# Mutations in a minibinder against a DUF4326 domain-containing protein

The target was a DUF4326 domain-containing protein.

Target sequence: MKPDITVVNKHHKAVGEYIGRGSPLGNPIPINNEIGDTRTVVIAKYKVWLDQKIADEDPVVCNELNRLAHIVMQDKPLRLVCYCKPQACHGDVIRAVLLKALKDLK

Starting sequence of the 70-residue binder: GPPPAAWADAPSAGESPEQIAAGNAAMAIFLELPLEDLKAWVDSEEYDEKYGKDQPNLKAAFKEYIASKQ

Predicted structure:
Amino acid sequence: MKPDITVVNKHHKAVGEYIGRGSPLGNPIPINNEIGDTRTVVIAKYKVWLDQKIADEDPVVCNELNRLAHIVMQDKPLRLVCYCKPQACHGDVIRAVLLKALKDLK
Amino acid sequence: GPPPAAWADAPSAGESPEQIAAGNAAMAIFLELPLEDLKAWVDSEEYDEKYGKDQPNLKAAFKEYIASKQ
């Protein structure tokens, strides 16, 4: 009934769905503190990027989002795996998108 | 070796626990607030005091998101 989506760090021996570089939902925007592209800035830019991919119905991004949503629709826990936690990352954005999409289906 | 620290899907070197906590809090607000509340928050004294000190790129990034929703 309640969706269970958590962003987890791979170094904590987490098993789940990889969302880091090389995956369909990987964050293409690098951190560069010298020009002010801090972690939080980059994640905000990722949110714009992801929303645009969804609006454009990009098949690579949308197929992966649908695959992840299907796991949650089966009442299975979804673990979004990266290397970032406890720091914020693009996984927090993906979690928010999936939670909203699942809420809208009710 | 570990992935280069230049990517947001990996830990970044040089962040204090305080910076990590502040970044996490700002992101939680950004992702949770309705659009109208987010507009008000970004321009607030609270934002400037807690999250916006010498970070014009952060405010600009949040405003870019807000503009993308109009």

All structures here were predicted, and every binding outcome was computed from them rather than measured.

## Leu31Tyr

The first design, Leu31Tyr in helix 1 of the binder, ranked far worse than the starting sequence, which remained the parent. Tyrosine lay against target Asp92 and Val93 as leucine had, but the binder shifted. In its N-terminal loop, Ala6 and Asp9 lost their hydrogen bonds to target Ile31 and Arg21, respectively, and Asp9 left target His90. The larger ring may have fitted only by displacing distant parts of the interface.

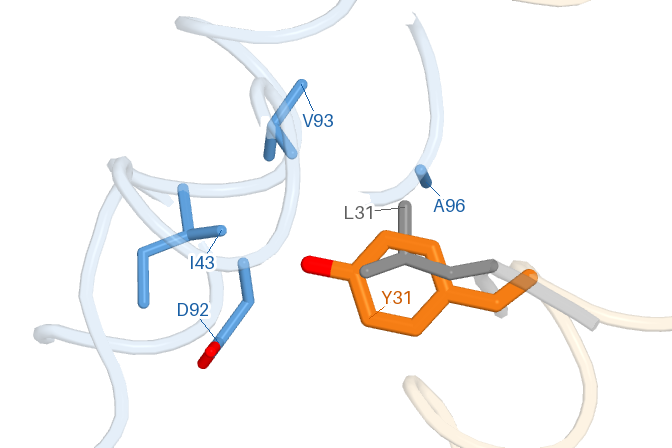
Binder Leu31Tyr, with the old side chain in gray, the new one in orange, and target Ile43, Asp92, Val93 and Ala96 in blue. Throughout, dashed lines are the polar contacts of just the one model drawn; only those that persist from model to model count as bonds in the text.

## Glu15His

Predicted binding was far weaker with Glu15His, in the loop preceding helix 1, and the mutation was dropped. Glutamate had formed a hydrogen bond with target Gln87, whereas histidine only grazed that residue. A flexible, negatively charged side chain probably suited this polar patch near target Arg39 better than a mostly neutral ring.

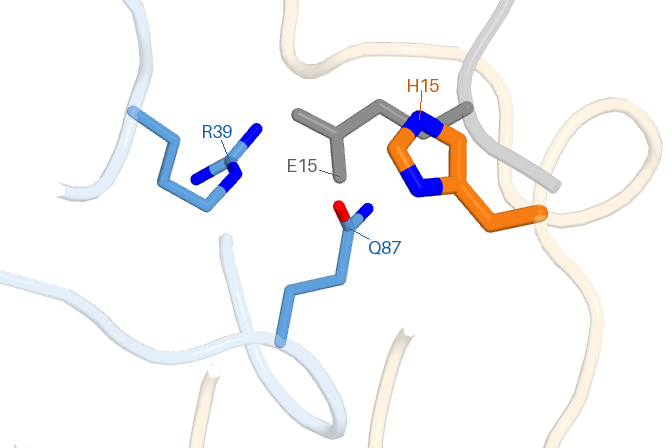
Binder Glu15His beside target Arg39 and Gln87.

## Ala8Met

Ala8Met, in the binder's N-terminal loop, ranked about level with the parent sequence and was not kept. The backbone hydrogen bond to target Arg39 persisted, and methionine also reached target Asn27, Val42, Ile43, Cys89 and His90. Binder Asp9 meanwhile lost its contact with His90. That loss, or the cost of ordering a flexible side chain, may have offset the extra packing.

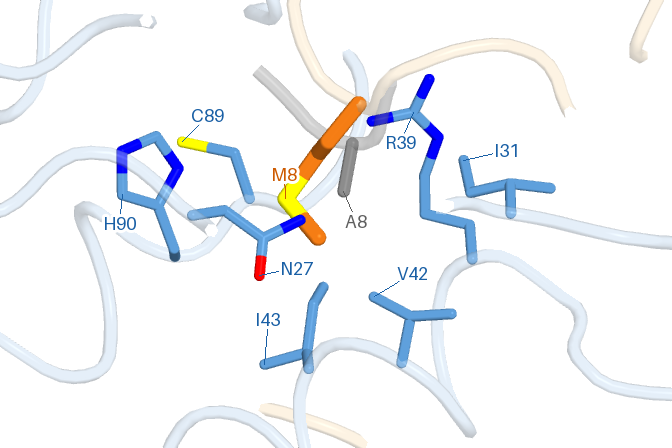
Binder Ala8Met among target Asn27, Arg39, Val42, Ile43, Cys89 and His90.

## Ala6Asn

The calculation favored Ala6Asn, in the same loop, and this design became the parent sequence. Alanine had shared a backbone hydrogen bond with target Ile31, while asparagine only brushed target Pro30 and Ile31. Binder Ala8 and Ala10 also lost their backbone hydrogen bonds to target Arg39, and binder Gln55 came to rest against target Thr40. These changes suggested a rearranged loop but did not explain the gain.

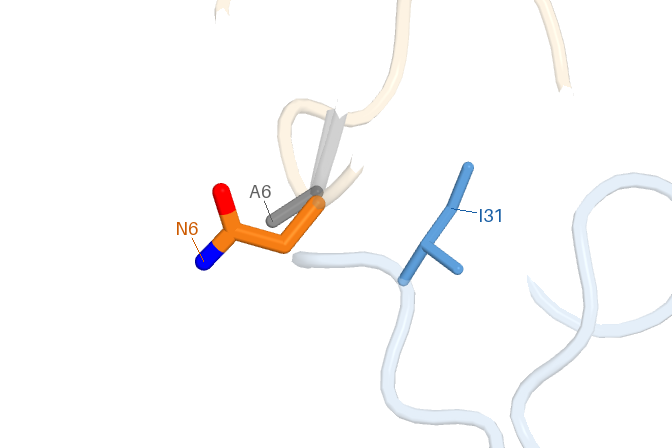
Binder Ala6Asn next to target Ile31.

## Met27Ile

Met27Ile, in helix 1, strengthened predicted binding and was carried forward with Ala6Asn. Both side chains sat against target Thr40, Ile43 and Ala88, so the improvement involved no new partner. Isoleucine is shorter and less flexible than methionine and branches close to the backbone. It plausibly filled this largely nonpolar patch more snugly while giving up less freedom of movement.

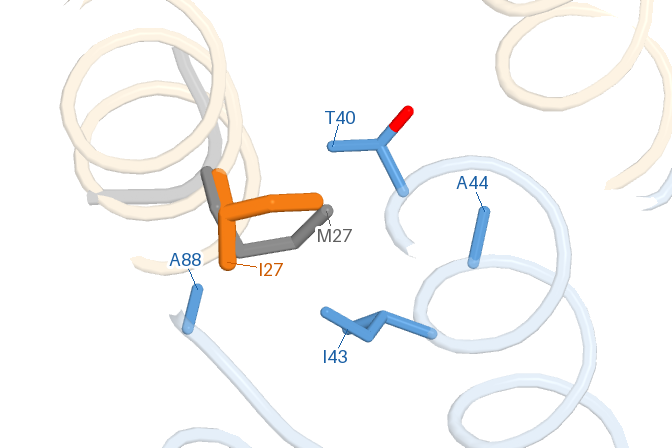
Binder Met27Ile with target Thr40, Ile43, Ala44 and Ala88.

## Ile20Val

Shortening another helix 1 side chain through Ile20Val was predicted to be harmless but brought no advantage, so the parent sequence kept isoleucine. Valine maintained the contact with target Gln87, and binder Asp9 gained one with target Gly20. The additional carbon of isoleucine apparently contributed little against this polar neighbor.

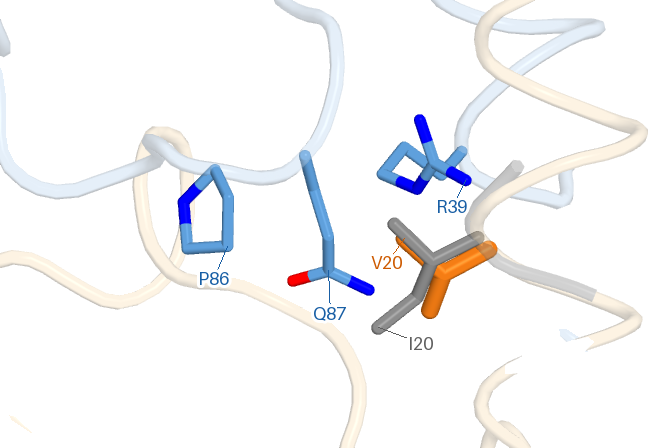
Binder Ile20Val near target Arg39, Pro86 and Gln87.

## Ser12Asp

The loop mutation Ser12Asp left predicted binding essentially unchanged and was not adopted. Serine had hydrogen-bonded to target Arg39. Aspartate, despite its complementary charge, made only glancing contact with target Asn33, Arg39 and Gln87. Binder Asn24 picked up a hydrogen bond to Arg39 and binder Asn57 one to the backbone of target Ile35, while binder Gln55 let go of target Thr40. The gains and losses may have balanced.

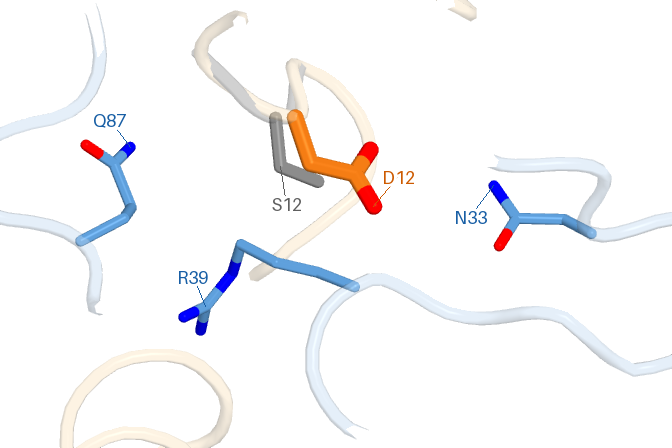
Binder Ser12Asp alongside target Asn33, Arg39 and Gln87.

## Trp7Tyr

Trp7Tyr, in the N-terminal loop, was computed to be unfavorable, and tryptophan stayed. Its broad double ring had covered target Gly20, Arg21 and Tyr83, of which tyrosine retained only Arg21. Binder Ala8 also separated from target Asn27, and binder Gln55 from target Thr40. The size of the ring therefore seemed to matter in addition to its aromatic character.

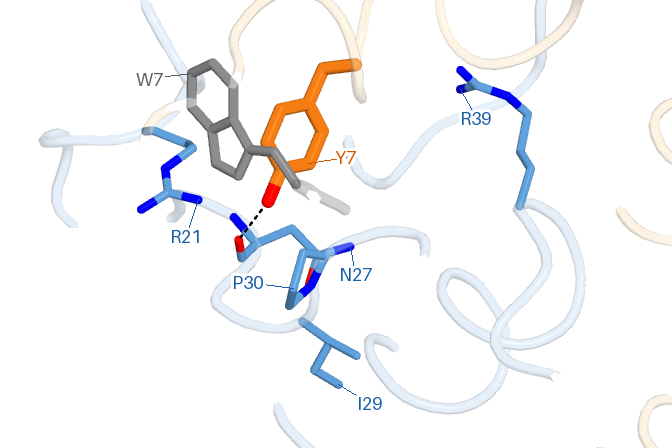
Binder Trp7Tyr, with the old binder overlaid on the new pose, near target Arg21, Asn27, Ile29, Pro30 and Arg39.

## Ala61Glu

The design carrying Ala61Glu, in helix 4, ranked worse than the parent sequence and was set aside. Glutamate kept alanine's contact with target Val41 and reached target Lys45, though without forming a salt bridge. Binder Ala13 gained a backbone hydrogen bond to target Asn33, but binder Ile20, Asn24 and Phe30 lost their respective contacts with target Gln87, Pro86 and Ala44. A longer, charged side chain at this site may have disturbed the seating of helix 1.

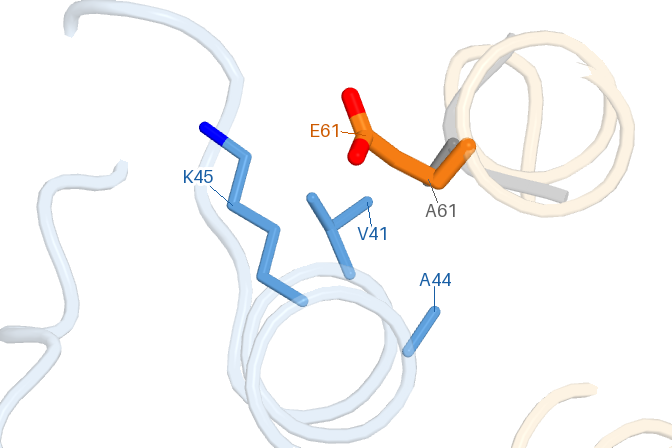
Binder Ala61Glu facing target Val41, Ala44 and Lys45.

## Leu31Ala

Leu31Ala, in helix 1, was predicted to be harmful and was discarded. In the parent sequence, leucine touched target Lys47, Asp92 and Val93, whereas alanine reached only Val93. The binder's N-terminal loop gained contacts, but binder Asn24 and Gln55 lost packing against target Gln87 and Thr40, respectively. Together with the tyrosine result, this pointed to a site suited to a medium-sized hydrophobic residue.

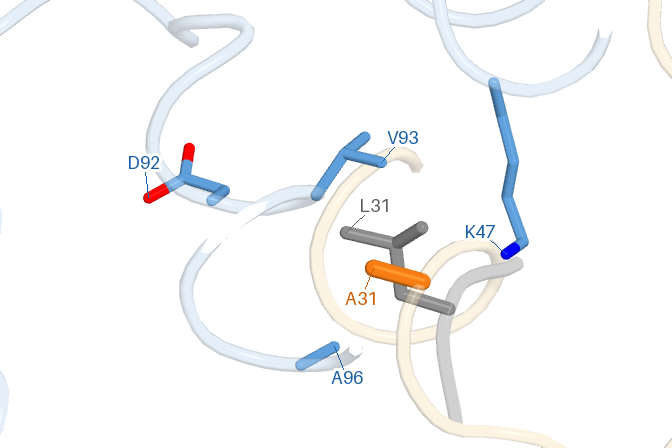
Binder Leu31Ala with target Lys47, Asp92, Val93 and Ala96.

## Ile27Leu

The calculation disfavored Ile27Leu, so this helix 1 position remained isoleucine. Leucine still met target Thr40 and Ile43 but no longer Ala88. Nearby, binder Asn24 lost its hydrogen bond to target Pro86 and its contact with target Gln87, and new contacts in the binder's N-terminal loop evidently did not compensate. Because isoleucine outranked both its isomer leucine and the unbranched methionine, shape probably mattered more than hydrophobicity alone.

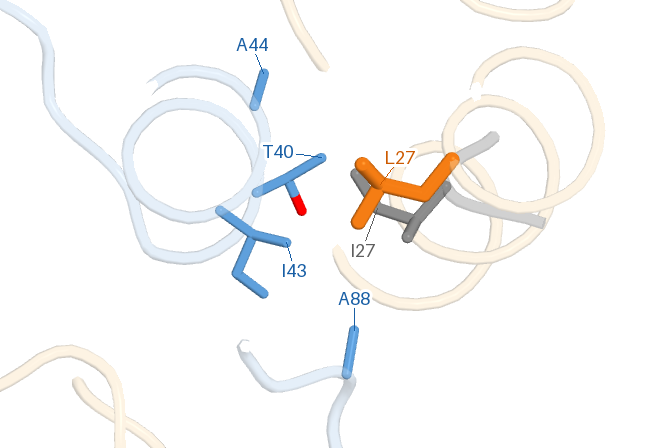
Binder Ile27Leu beside target Thr40, Ile43, Ala44 and Ala88.

## Asn24Glu

Asn24Glu, in helix 1, was computed to be roughly neutral and was not retained. Asparagine had hydrogen-bonded to the backbones of target Pro86 and Ala88 and leaned on target Gln87 and Ala88. Glutamate preserved only the interactions with Ala88. Binder Ala8 and Glu15 gained hydrogen bonds to target Arg39, while binder Ile20, Ile27 and Gln55 lost contacts. The longer side chain appeared to redistribute interactions without net benefit.

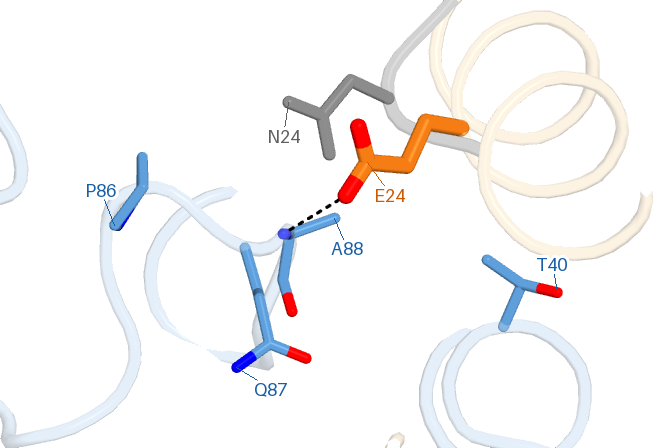
Binder Asn24Glu near target Thr40, Pro86, Gln87 and Ala88.

## Tyr65Val

With Tyr65Val in helix 4, predicted binding became far weaker, and the parent sequence stood. Valine touched target Lys47 and Val48 as tyrosine had, and added target Ala44. Binder Phe30 lost that same Ala44, and binder Gln55 moved from target Thr40 to Thr38. The contacts alone did not account for so large a drop, although a small branched residue would be expected to bury less surface than an aromatic ring.

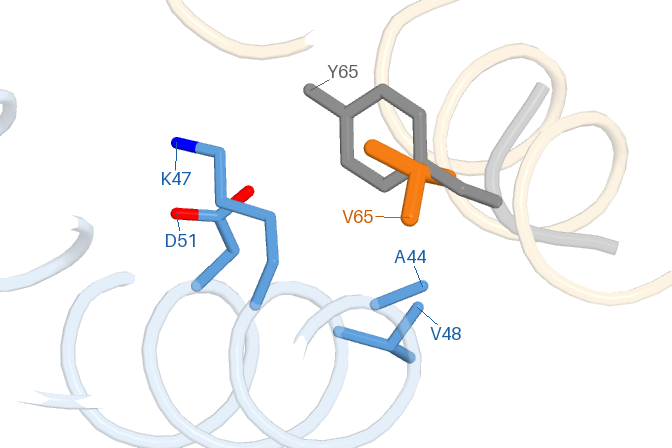
Binder Tyr65Val opposite target Ala44, Lys47, Val48 and Asp51.

## Asn24Asp

Asn24Asp, in helix 1, was predicted to be helpful and joined Ala6Asn and Met27Ile in the parent sequence. Aspartate gave up the hydrogen bond to target Pro86 but formed a salt bridge with target Arg39. It kept asparagine's packing against target Gln87 and Ala88 and the hydrogen bond to the Ala88 backbone. The backbone of binder Ser12 also gained a hydrogen bond to Gln87.

Glutamate had offered the same charge without making this salt bridge or improving the ranking. The likely advantage of aspartate was that it added charge while preserving the length and shape of asparagine.

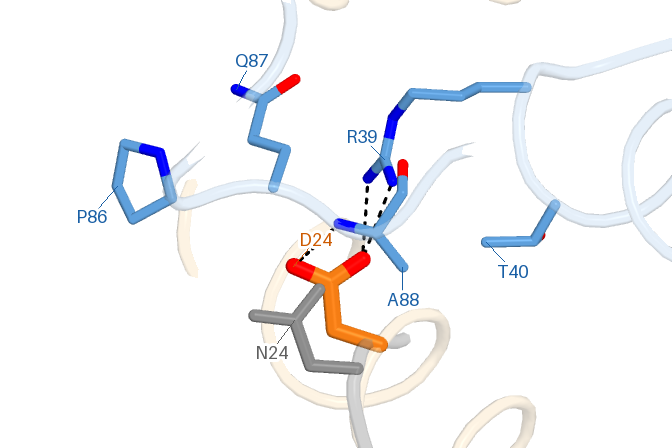
Binder Asn24Asp among target Arg39, Thr40, Pro86, Gln87 and Ala88.

## Ser68Ala

Near the end of helix 4, Ser68Ala made no appreciable difference to the ranking, and serine was retained. Either residue only skimmed target Val48. Binder Leu31 gained a contact with target Lys47, while binder Ser12 lost its packing against target Arg39. The hydroxyl at this peripheral position seemed dispensable.

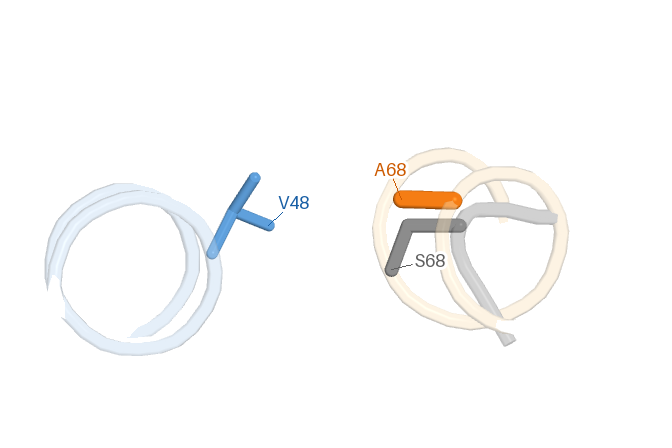
Binder Ser68Ala next to target Val48.

## Asn6Tyr

Predicted binding held steady with the loop mutation Asn6Tyr, which was not carried forward. In the current parent sequence, binder Asn6 made the backbone hydrogen bond to target Ile31 once seen with alanine, and tyrosine made it too. An interaction between main chains could explain why such different side chains were interchangeable, though it left the earlier advantage over alanine unexplained.

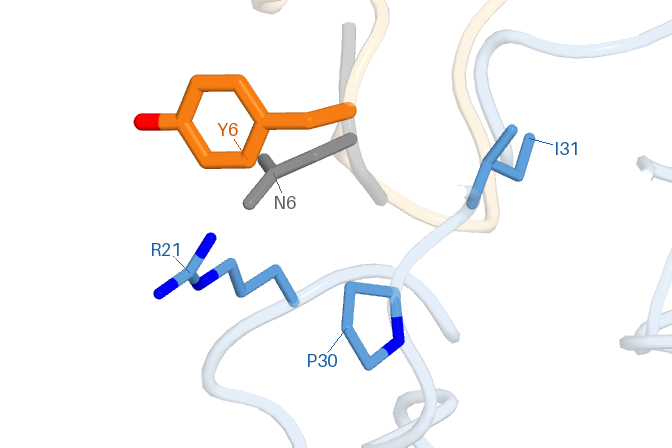
Binder Asn6Tyr with target Arg21, Pro30 and Ile31.

## Pro2Asn

Pro2Asn, at the tip of the N-terminal loop, ranked about the same as the parent sequence and was left out. Proline had made marginal contact with target His11, and asparagine found no consistent partner. Binder Pro3 came away from target Tyr83, and binder Asn6 lost its backbone hydrogen bond to target Ile31. The lack of a penalty suggested that these outermost contacts carried little weight.

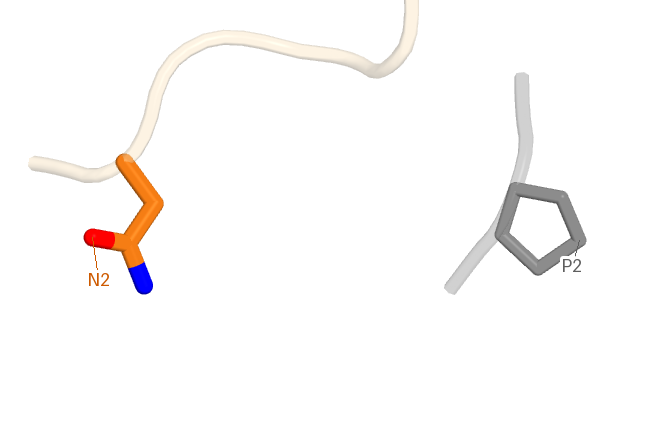
Binder Pro2Asn, with the old binder overlaid on the new pose and no target residue close enough to draw.

## Ala6Asn, Met27Ile and Asn24Asp together

The best design overall combined Ala6Asn, Met27Ile and Asn24Asp. It ranked far better than the starting sequence, and its interface was predicted with confidence.

Final sequence: GPPPANWADAPSAGESPEQIAAGDAAIAIFLELPLEDLKAWVDSEEYDEKYGKDQPNLKAAFKEYIASKQ

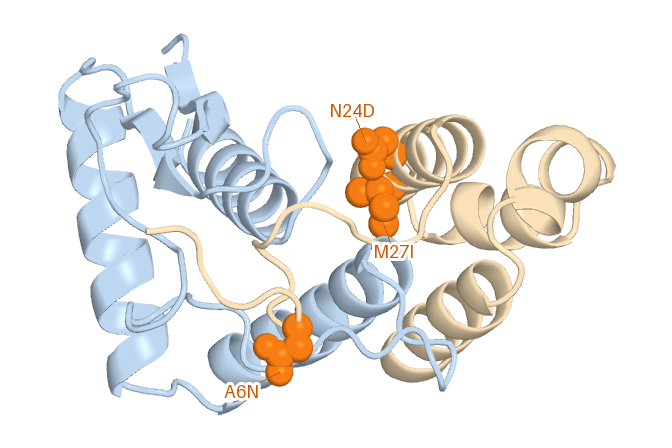
The final complex, with the target in pale blue, the binder in pale orange, and the side chains introduced by Ala6Asn, Asn24Asp and Met27Ile as orange spheres.

## What the predictions favored against this target

Around target Arg39 and Gln87, the predictions favored well-placed acidic residues. Binder Glu15 and Asp24 both formed salt bridges with Arg39 in the final model. Negative charge alone was insufficient, since neither aspartate at binder position 12 nor glutamate at 24 improved the ranking.

Along the target helix bearing Thr40, Ile43 and Val48, and beside target Ala88 and Val93, the preference was for closely matched hydrophobic shapes. Among the binder residues tried, that meant isoleucine at 27, a medium-sized leucine at 31, a small alanine at 61 and an aromatic tyrosine at 65. In the binder's loop, the large ring of Trp7 was preferred against target Arg21. Binder Phe30, Leu58 and Phe62 added packing, and binder Lys69 paired with target Asp51, but these positions were not tested. Binder positions 2, 20 and 68 tolerated the substitutions tried, and tyrosine served as well as asparagine at 6.

The predictions argued most strongly against histidine at binder position 15, tyrosine at 31 and valine at 65. They also disfavored shrinking binder Trp7 or Leu31, moving the branch point of Ile27, and placing glutamate at 61. Reaching more target residues was no guarantee of stronger predicted binding, particularly when existing contacts were lost in exchange.